Scientist: The target is an iron chaperone from Shewanella algae: MSNSDLKSSEVDDYISAQSADVRKVLEELRSVIWKSAPYICELMNYNIPAFALVEGGKREKQIMIAGYKKHVGFYPHPDVIEEFKNSYRASNTQKVLFNFL

The starting binder is an antibody Fv, numbered sequentially along each chain: VH: QVQLQQSGSEMARPGASVKLPCKASGDSFTRYTIHWVKQRHGHGPEWIGNIQPGRGSTNYAEKFKNKVTLTVDRSSRTVYMHLSRLTSEDSAVYYCTRPNFQLGFDYWGQGTSLTVSS VL: DILMTQTPLSLPVSLGDQASISCRSSQNLLNPGEHDILEWYLQRPGQSPKLLIYKADNRASGVPDRFSGSGSGTDFTLKISRVEAEDLGIYYCFQGLQPPYTFGGGTKLEIK

The two are predicted to dock like this:
């Protein structure tokens, strides 16, 4: 199953509505998030892009991102941060994502 | 052109189950979340839940979690709402709807009128 | 759950009148992206709801400019500058911020 079948058009639309510089950063964050865990479900929560790290994961299992006029917001839930910090063998992708904090 | 096609009327007995279709036309079937809304006569709408047709992922309002199951048949481009253990309280119009670029519900089915009676 | 409260329940008007409908949410609807996730819908008799306003103050495609939305946080207003016959029906506000998504109880706009 291709990634295009698993990605949300609502997230595509949100990102495409941003300025060029913000759009580029959001797509980079999206890419890094998709690489950070074995399961990613892309959805809208709080009407911004959200990424559940487990099937059916609610806010406490999610990372959210947002676009502003000239910057981006990156909102991992504290429980996601704690899980990455407590990982005995954190992946390189998880380490990159953690450094955005 | 996006259209959501629903059946017009459904009849059922108390205790039975029904399966209400929502057939989507257009190129975006797997890409947009399909939502379901219940509206009893003389009442405001209630959000039931949604399904992402590509992955099949669902989210339900707690009130409907044990009443409703949403499924997808990608080959027929149809989402189904399964209602179980029907009572007269389930008599309502059921709409399927989906968001547009603005992320509001811009496309609505015509609604299915379900009547549950003995 | 976010409770949405509309006033008035019924709003009798004459054609050409200005109309104003209020919606209050039990929680702040401002999202992290600094948008109020509040929508307005019109449901004409026998029809599906129709999106009028999204993100509190943006008109959906094809919606006449006599409709305007305003407000922020928990307090929102829909105004119709000159009511026309096609505007009659029931108006609902809606929060799309977080599940379960919720509608207001409705305001019926009807002829005096």
């Amino acid at each position: 199953m291709s990634n295009s079948d698993l990605k949300s058009s609502e997230v595509d639309d949100y990102i495409s509505a941003q300025s060029a510089d913000v759009r580029k950063v959001l797509e980079e964050l999206r890419s890094v998030i998709w690489k950070s865990a074995p399961y990613i479900c892309e959805l809208m929560n709080y009407n911004i892009p959200a990424f559940a790290l487990v099937e059916g994961g609610k806010r406490e299992k999610q990372i959210m991102i947002a676009g502003y006029k000239k910057h981006v917001g990156f909102y991992p839930h504290p429980d996601v941060i704690e899980e990455f910090k407590n990982s005995y063998r954190a992946s390189n992708t998880q380490k990159v994502l953690f450094n955005f904090l | 052109q996006v259209q959501l096609q629903q059946s017009g009327s459904e009849m059922a007995r108390p205790g039975a189950s029904v399966k209400l279709p929502c057939k989507a036309s257009g190129d975006s079937f797997t890409r947009y979340t399909i939502h379901w809304v219940k509206q009893r006569h003389g009442h405001g709408p209630e959000w039931i839940g949604n399904i992402q047709p590509g992955r099949g992922s669902t989210n339900y309002a707690e009130k409907f979690k044990n009443k409703v199951t949403l499924t997808v048949d990608r080959s027929s481009r149809t989402v189904y709402m399964h209602l179980s253990r029907l009572t007269s309280e389930d008599s309502a119009v059921y709409y399927c709807t989906r968001p547009n670029f603005q992320l509001g519900f811009d496309y609505w089915g015509q609604g299915t009128s379900l009547t549950v009676s003995s | 759950d976010i409770l949405m409260t509309q006033t008035p329940l019924s709003l009798p008007v004459s054609l050409g009148d200005q109309a104003s409908i209020s919606c209050r949410s039990s929680q702040n609807l401002l999202n992290p992206g600094e948008h109020d996730i509040l929508e307005w819908y019109l449901q004409r008799p026998g029809q599906s709801p129709k999106l009028l306003i999204y993100k509190a103050d943006n008109r959906a495609s094809g919606v006449p400019d006599r409709f305007s939305g305003s407000g922020s946080g928990t307090d929102f207003t829909l105004k119709i500058s000159r009511v026309e016959a096609e505007d009659l029906g029931i108006y609902y506000c809606f929060q799309g911020l977080q599940p379960p998504y919720t509608f207001g109880g409705g305001t019926k706009l009807e002829i005096k």

Where do they meet?

Colleague: The heavy chain faces the target's N-terminal region, including helical residues S9, E10, D12 and D13, and reaches Y39 to E42. The light chain covers target Y46, N47, I48, Y68 and Y75. Every structure and binding change here is computed, not measured.

Scientist: What does heavy-chain S57→W do in the first step? That CDR-H2 serine only grazes target Y39 and C41.

Colleague: Predicted binding is essentially unchanged, so the starting design remains the running best. The tryptophan lies against target C41 and A52 through E55. Neighbouring contacts shift, and heavy-chain Q52 loses its hydrogen bond to the target E42 backbone, so gains and losses may cancel.

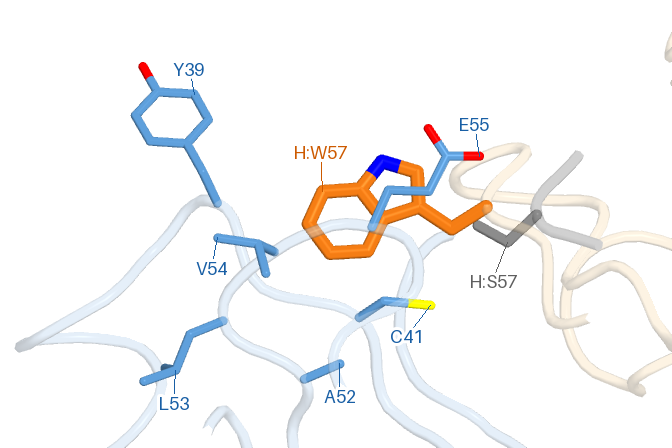
Heavy-chain S57→W near target Y39, C41 and A52 to E55, with the old side chain gray, the new one orange and target residues blue. Dashes in these pictures mark polar contacts in a single prediction; some don't hold up in repeat predictions, and the text doesn't count them.

Scientist: And heavy-chain R55→L, in the same loop? The arginine rests on target L6, Y39 and C41 and hydrogen-bonds to the I40 backbone.

Colleague: That is predicted to impair binding, and it is dropped. Leucine touches target M1, L6 and C41, but the Y39 contact and the I40 bond disappear, as does heavy-chain Q52's bond. Arginine probably suits this spot by combining a long packing surface with a hydrogen-bonding tip.

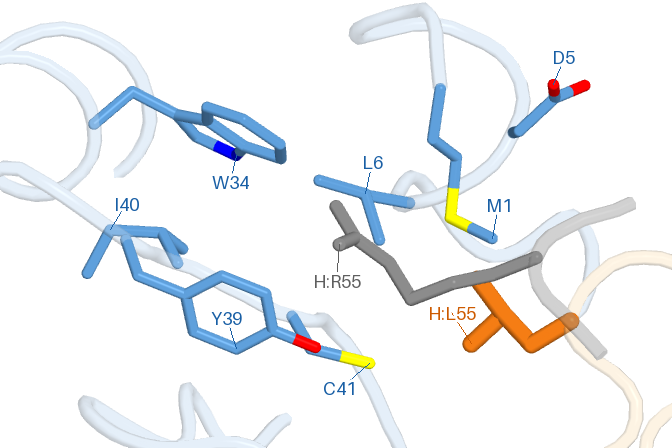
Heavy-chain R55→L with target M1, L6, Y39, I40 and C41.

Scientist: In CDR-L1, light-chain N31 lies against target Y46 and hydrogen-bonds to its backbone. What about N31→W?

Colleague: It is predicted to diminish binding sharply and is set aside. No reliable bound arrangement emerges. A bulky indole likely cannot fit where the small amide makes its bond.

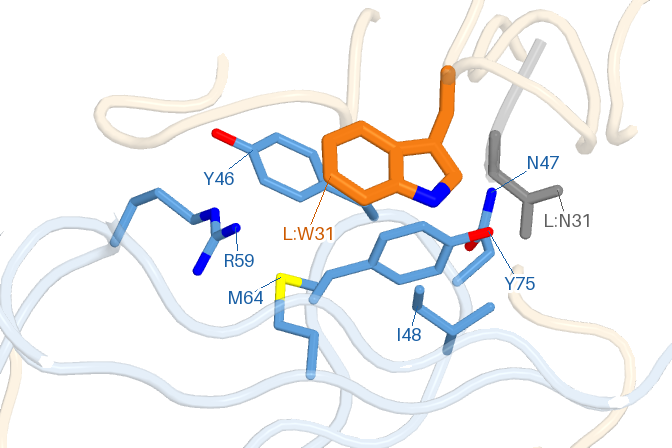
Light-chain N31→W with target Y46, N47, I48 and Y75.

Scientist: The next step pairs light-chain I37→N with Y101→L. I37, in CDR-L1, contacts target N47, while Y101, in CDR-L3, just brushes M44.

Colleague: Together they are predicted to impair binding severely, so neither is kept. The complex cannot be modelled with confidence. Lost packing on target N47 or weaker support for the antibody's loops could be responsible, but the two mutations can't be separated.

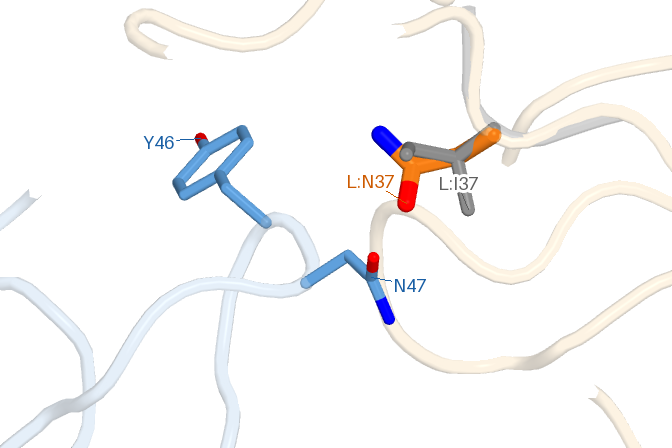
Light-chain I37→N, overlaid on the earlier design's pose, with target Y46 and N47.

Scientist: How does heavy-chain R31→L fare? This CDR-H1 arginine forms a salt bridge with target D12, packs against S9 and hydrogen-bonds to it, including backbone to backbone.

Colleague: The mutation is predicted to diminish binding greatly and is discarded. It leaves no dependable pose. Leucine supplies neither a charge nor side-chain hydrogen bonds, which this polar patch seems to need.

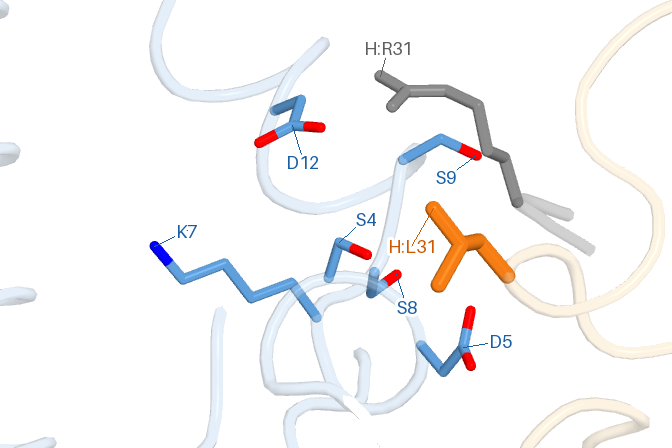
Heavy-chain R31→L with target S4, K7, S9 and D12.

Scientist: Consider heavy-chain T33→N with light-chain I37→F. The threonine hydrogen-bonds to target E10 through both backbone and side chain, and the isoleucine sits against N47.

Colleague: This pair is predicted to impair binding heavily, and the starting design stays. There is no trustworthy complex to inspect. Asparagine may misplace the bond to target E10, or phenylalanine may crowd N47; either could account for it.

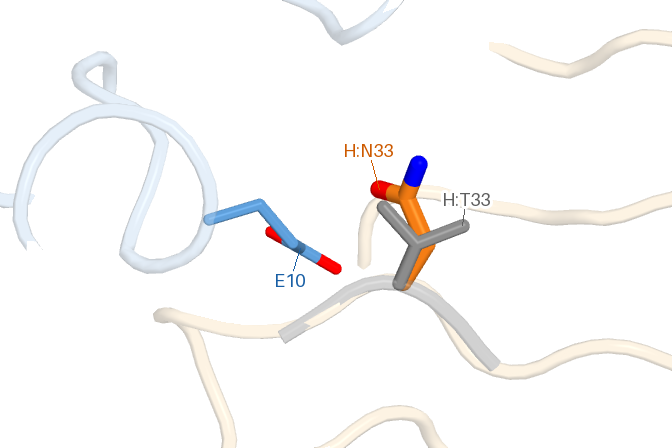
Heavy-chain T33→N, laid over the earlier design's pose, with target E10.

Scientist: Light-chain K55, in CDR-L2, makes only glancing contact with target N47. What happens with K55→Y?

Colleague: It is predicted to diminish binding drastically, so the lysine stays. The variant has no convincing placement on the target, and such a faint original contact doesn't explain why.

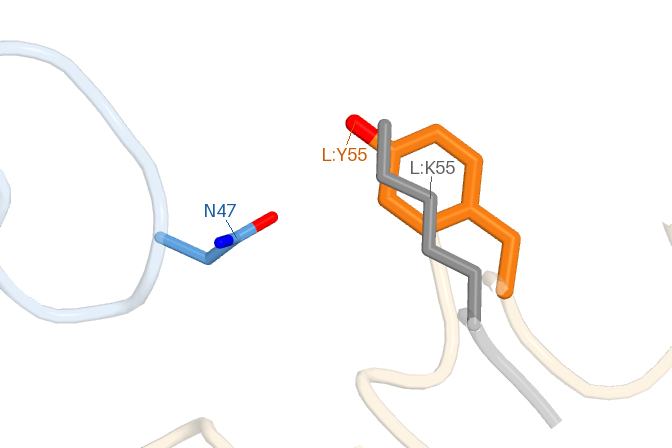
Light-chain K55→Y beside target N47.

Scientist: What about light-chain P32→N plus Y101→E? The CDR-L1 proline nestles against target Y46, I48 and Y75, with its backbone hydrogen-bonded to Y68. Y101 skims M44.

Colleague: The combination is predicted to impair binding greatly and is not adopted. Its pose is too uncertain to read. Proline's rigid, nonpolar ring plausibly suits that hydrophobic patch better than asparagine, though the new charge at light-chain 101 could also be to blame.

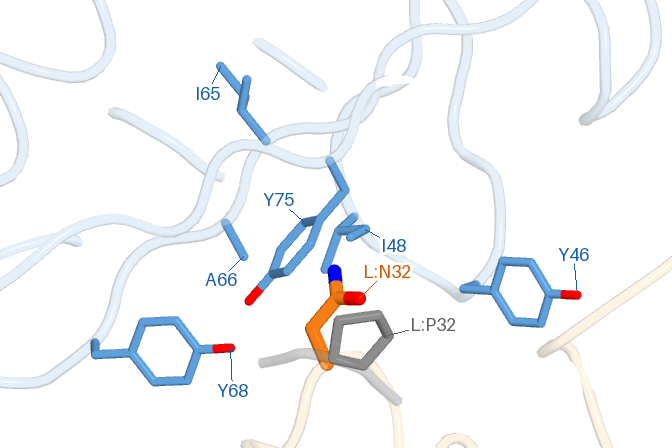
Light-chain P32→N, superimposed on the earlier design's pose, with target Y46, I48, Y68 and Y75.

Scientist: Now take heavy-chain Q52→F with light-chain G96→S. The CDR-H2 glutamine hydrogen-bonds to the target E42 backbone, and the CDR-L3 glycine hardly reaches N47.

Colleague: This step is predicted to improve binding, and both mutations enter the running best. The phenylalanine packs against target L6 and S8, while the serine makes no lasting target contact. Heavy-chain T33 and Q102 also gain packing on target E10 and D13, respectively. Covering L6 with an aromatic ring may outweigh the lost bond, but neither mutation is tested alone.

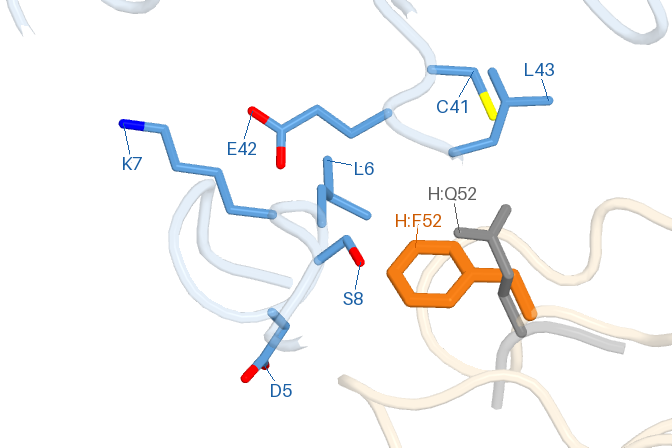
Heavy-chain Q52→F with target L6, S8, C41 and E42.

Scientist: From there, what if heavy-chain F52→Q restores the glutamine, alongside light-chain P32→L? F52 contacts target L6 and S8; P32 contacts I48 and Y75 and bonds to Y68 through its backbone.

Colleague: That is predicted to diminish binding steeply, so F52 and P32 stay. No credible pose remains. Since the starting design docks with glutamine, I suspect the loss of proline's loop-shaping ring, although this pair doesn't isolate it.

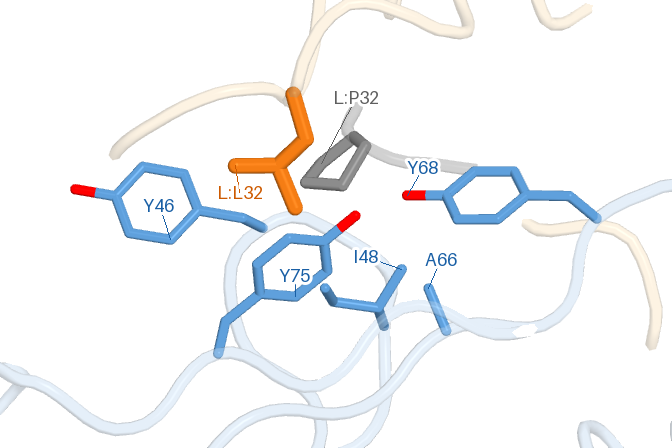
Light-chain P32→L with target Y46, I48, Y68 and Y75.

Scientist: Light-chain E34, also in CDR-L1, leans on target Y68. What does E34→D do?

Colleague: It is predicted to boost binding and joins the running best. Aspartate still contacts target Y68, but the backbone hydrogen bond to that tyrosine passes from light-chain P32 to G33. Heavy-chain R55 also gains a bond to target Y39. The shorter side chain, with the same charge, may let the loop settle more comfortably.

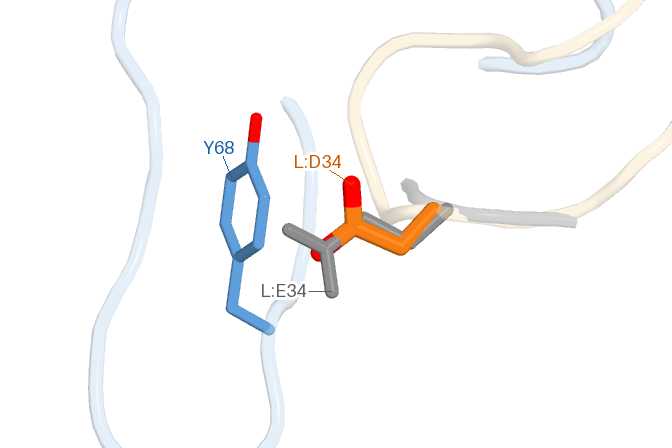
Light-chain E34→D beside target Y68.

Scientist: How about heavy-chain Y32→L with light-chain I37→T? The CDR-H1 tyrosine covers target S9 and E10 and hydrogen-bonds to D13, and I37 still touches N47.

Colleague: These are predicted to impair binding severely, and both are left behind. The model finds no secure docking. Leucine lacks the hydroxyl for target D13, and threonine offers less nonpolar surface, so either may contribute.

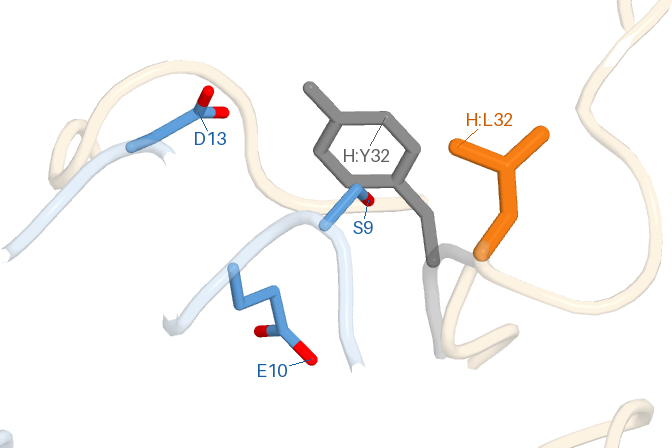
Heavy-chain Y32→L with target S9, E10 and D13.

Scientist: Another step combines heavy-chain R31→W and light-chain Q98→L. Besides holding target S9 and D12, R31 now bonds to the S4 and K7 backbones, and lies near the like-charged target R30. Q98, in CDR-L3, packs against and hydrogen-bonds to target Y46.

Colleague: The pair is predicted to diminish binding greatly, leaving the running best as it is. No pose is well supported. Both mutations trade polar contacts for hydrophobic surface, a likely cost that can't be assigned to just one.

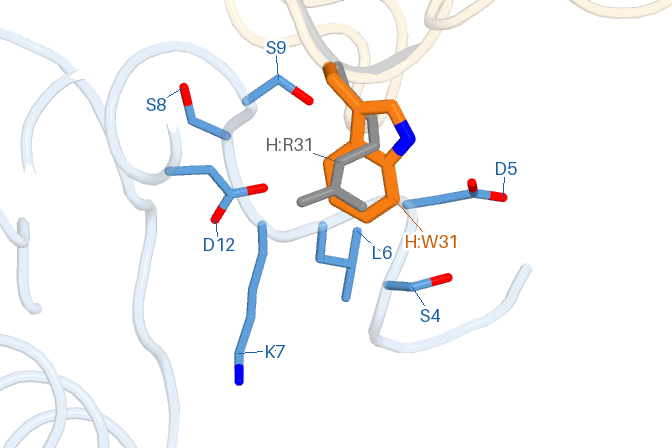
Heavy-chain R31→W, placed on the earlier design's pose, with target S4, K7, S9 and D12.

Scientist: And heavy-chain R31→L alone on this running best, where the arginine engages target S4, K7, S9 and D12?

Colleague: As in the starting design, it is predicted to impair binding sharply and is rejected. Again the complex is unresolved. The mutations adopted since apparently cannot make up for the arginine.

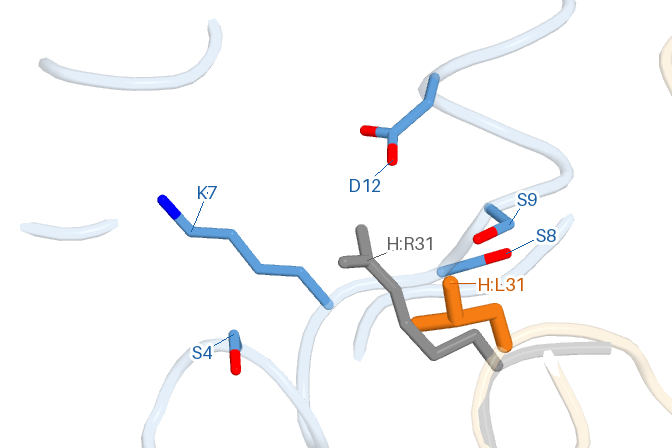
Heavy-chain R31→L, set onto the earlier design's pose, with target S4, K7, S9 and D12.

Scientist: What about heavy-chain R31→S, putting a small polar residue in place of those same contacts?

Colleague: That too is predicted to diminish binding greatly, so R31 stays. The antibody shifts to a different pose, where the serine merely grazes target V54 and K61. Polarity alone seems insufficient: arginine's reach and positive charge probably anchor the original arrangement.

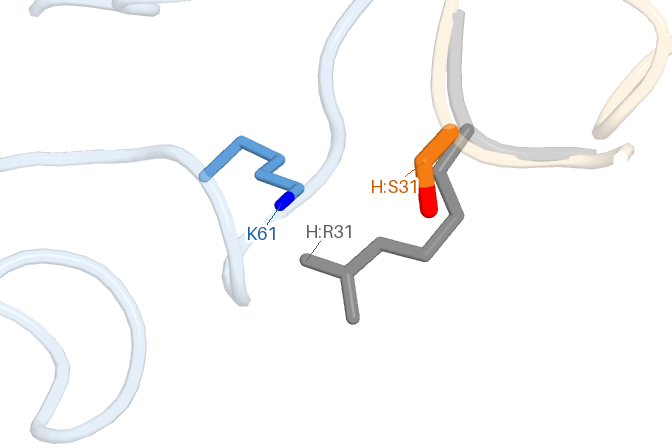
Heavy-chain R31→S, with the old binder laid onto the new pose, near target K61.

Scientist: Light-chain D57, in CDR-L2, has no persistent contact with the target. What comes of D57→S?

Colleague: It is predicted to improve binding and becomes part of the running best. The serine makes no stable target contact either. Elsewhere, heavy-chain S57 gains a hydrogen bond to target E55, while heavy-chain R55 loses its bond to Y39. The effect may be indirect, and the contacts don't really explain it.

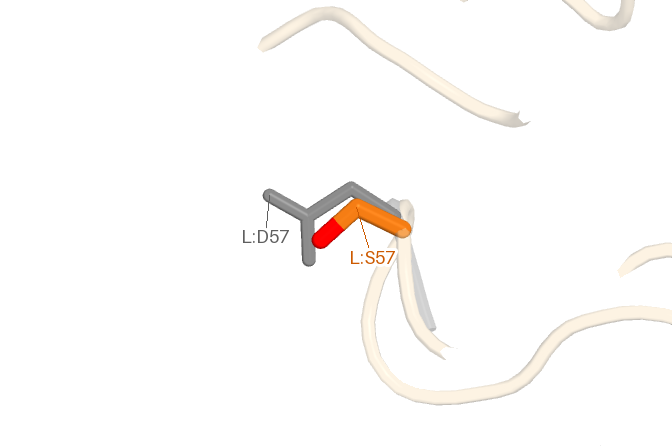
Light-chain D57→S, with no target residue near enough to draw.

Scientist: Which design is best overall?

Colleague: The one carrying heavy-chain Q52→F and light-chain E34→D, D57→S and G96→S. It is predicted to improve binding greatly over the start, with a confidently modelled interface: VH: QVQLQQSGSEMARPGASVKLPCKASGDSFTRYTIHWVKQRHGHGPEWIGNIFPGRGSTNYAEKFKNKVTLTVDRSSRTVYMHLSRLTSEDSAVYYCTRPNFQLGFDYWGQGTSLTVSS VL: DILMTQTPLSLPVSLGDQASISCRSSQNLLNPGDHDILEWYLQRPGQSPKLLIYKASNRASGVPDRFSGSGSGTDFTLKISRVEAEDLGIYYCFQSLQPPYTFGGGTKLEIK

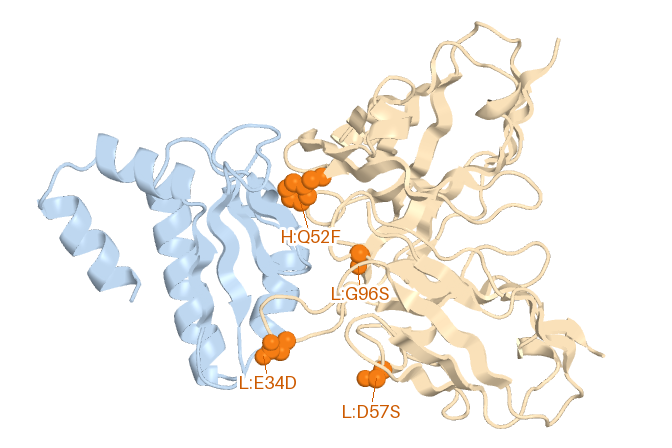
The final complex, with the target pale blue, the binder pale orange and side chains that differ from the start as orange spheres.

Scientist: So what does this target want from a binder?

Colleague: On the heavy chain, the predictions favor a long, positive arginine at 31 for target S9 and D12, and another at 55 to pack on L6, Y39 and C41 while bonding to I40. They also favor hydroxyl-bearing Y32 and T33 against target D13 and E10, and aromatic F52 over L6, though that evidence comes from paired mutations.

On the light chain, they favor a small amide at 31 for the target Y46 backbone, the shorter acid at 34 beside Y68, lysine at 55 and serine at 57. Less certainly, they support P32 against target I48 and Y75, I37 against N47, and Q98 against Y46.

They argue against replacing the polar anchors with hydrophobic side chains, or assuming that a residue with little contact is free to change. Extra bulk alone, as at heavy-chain 57, brings no predicted gain.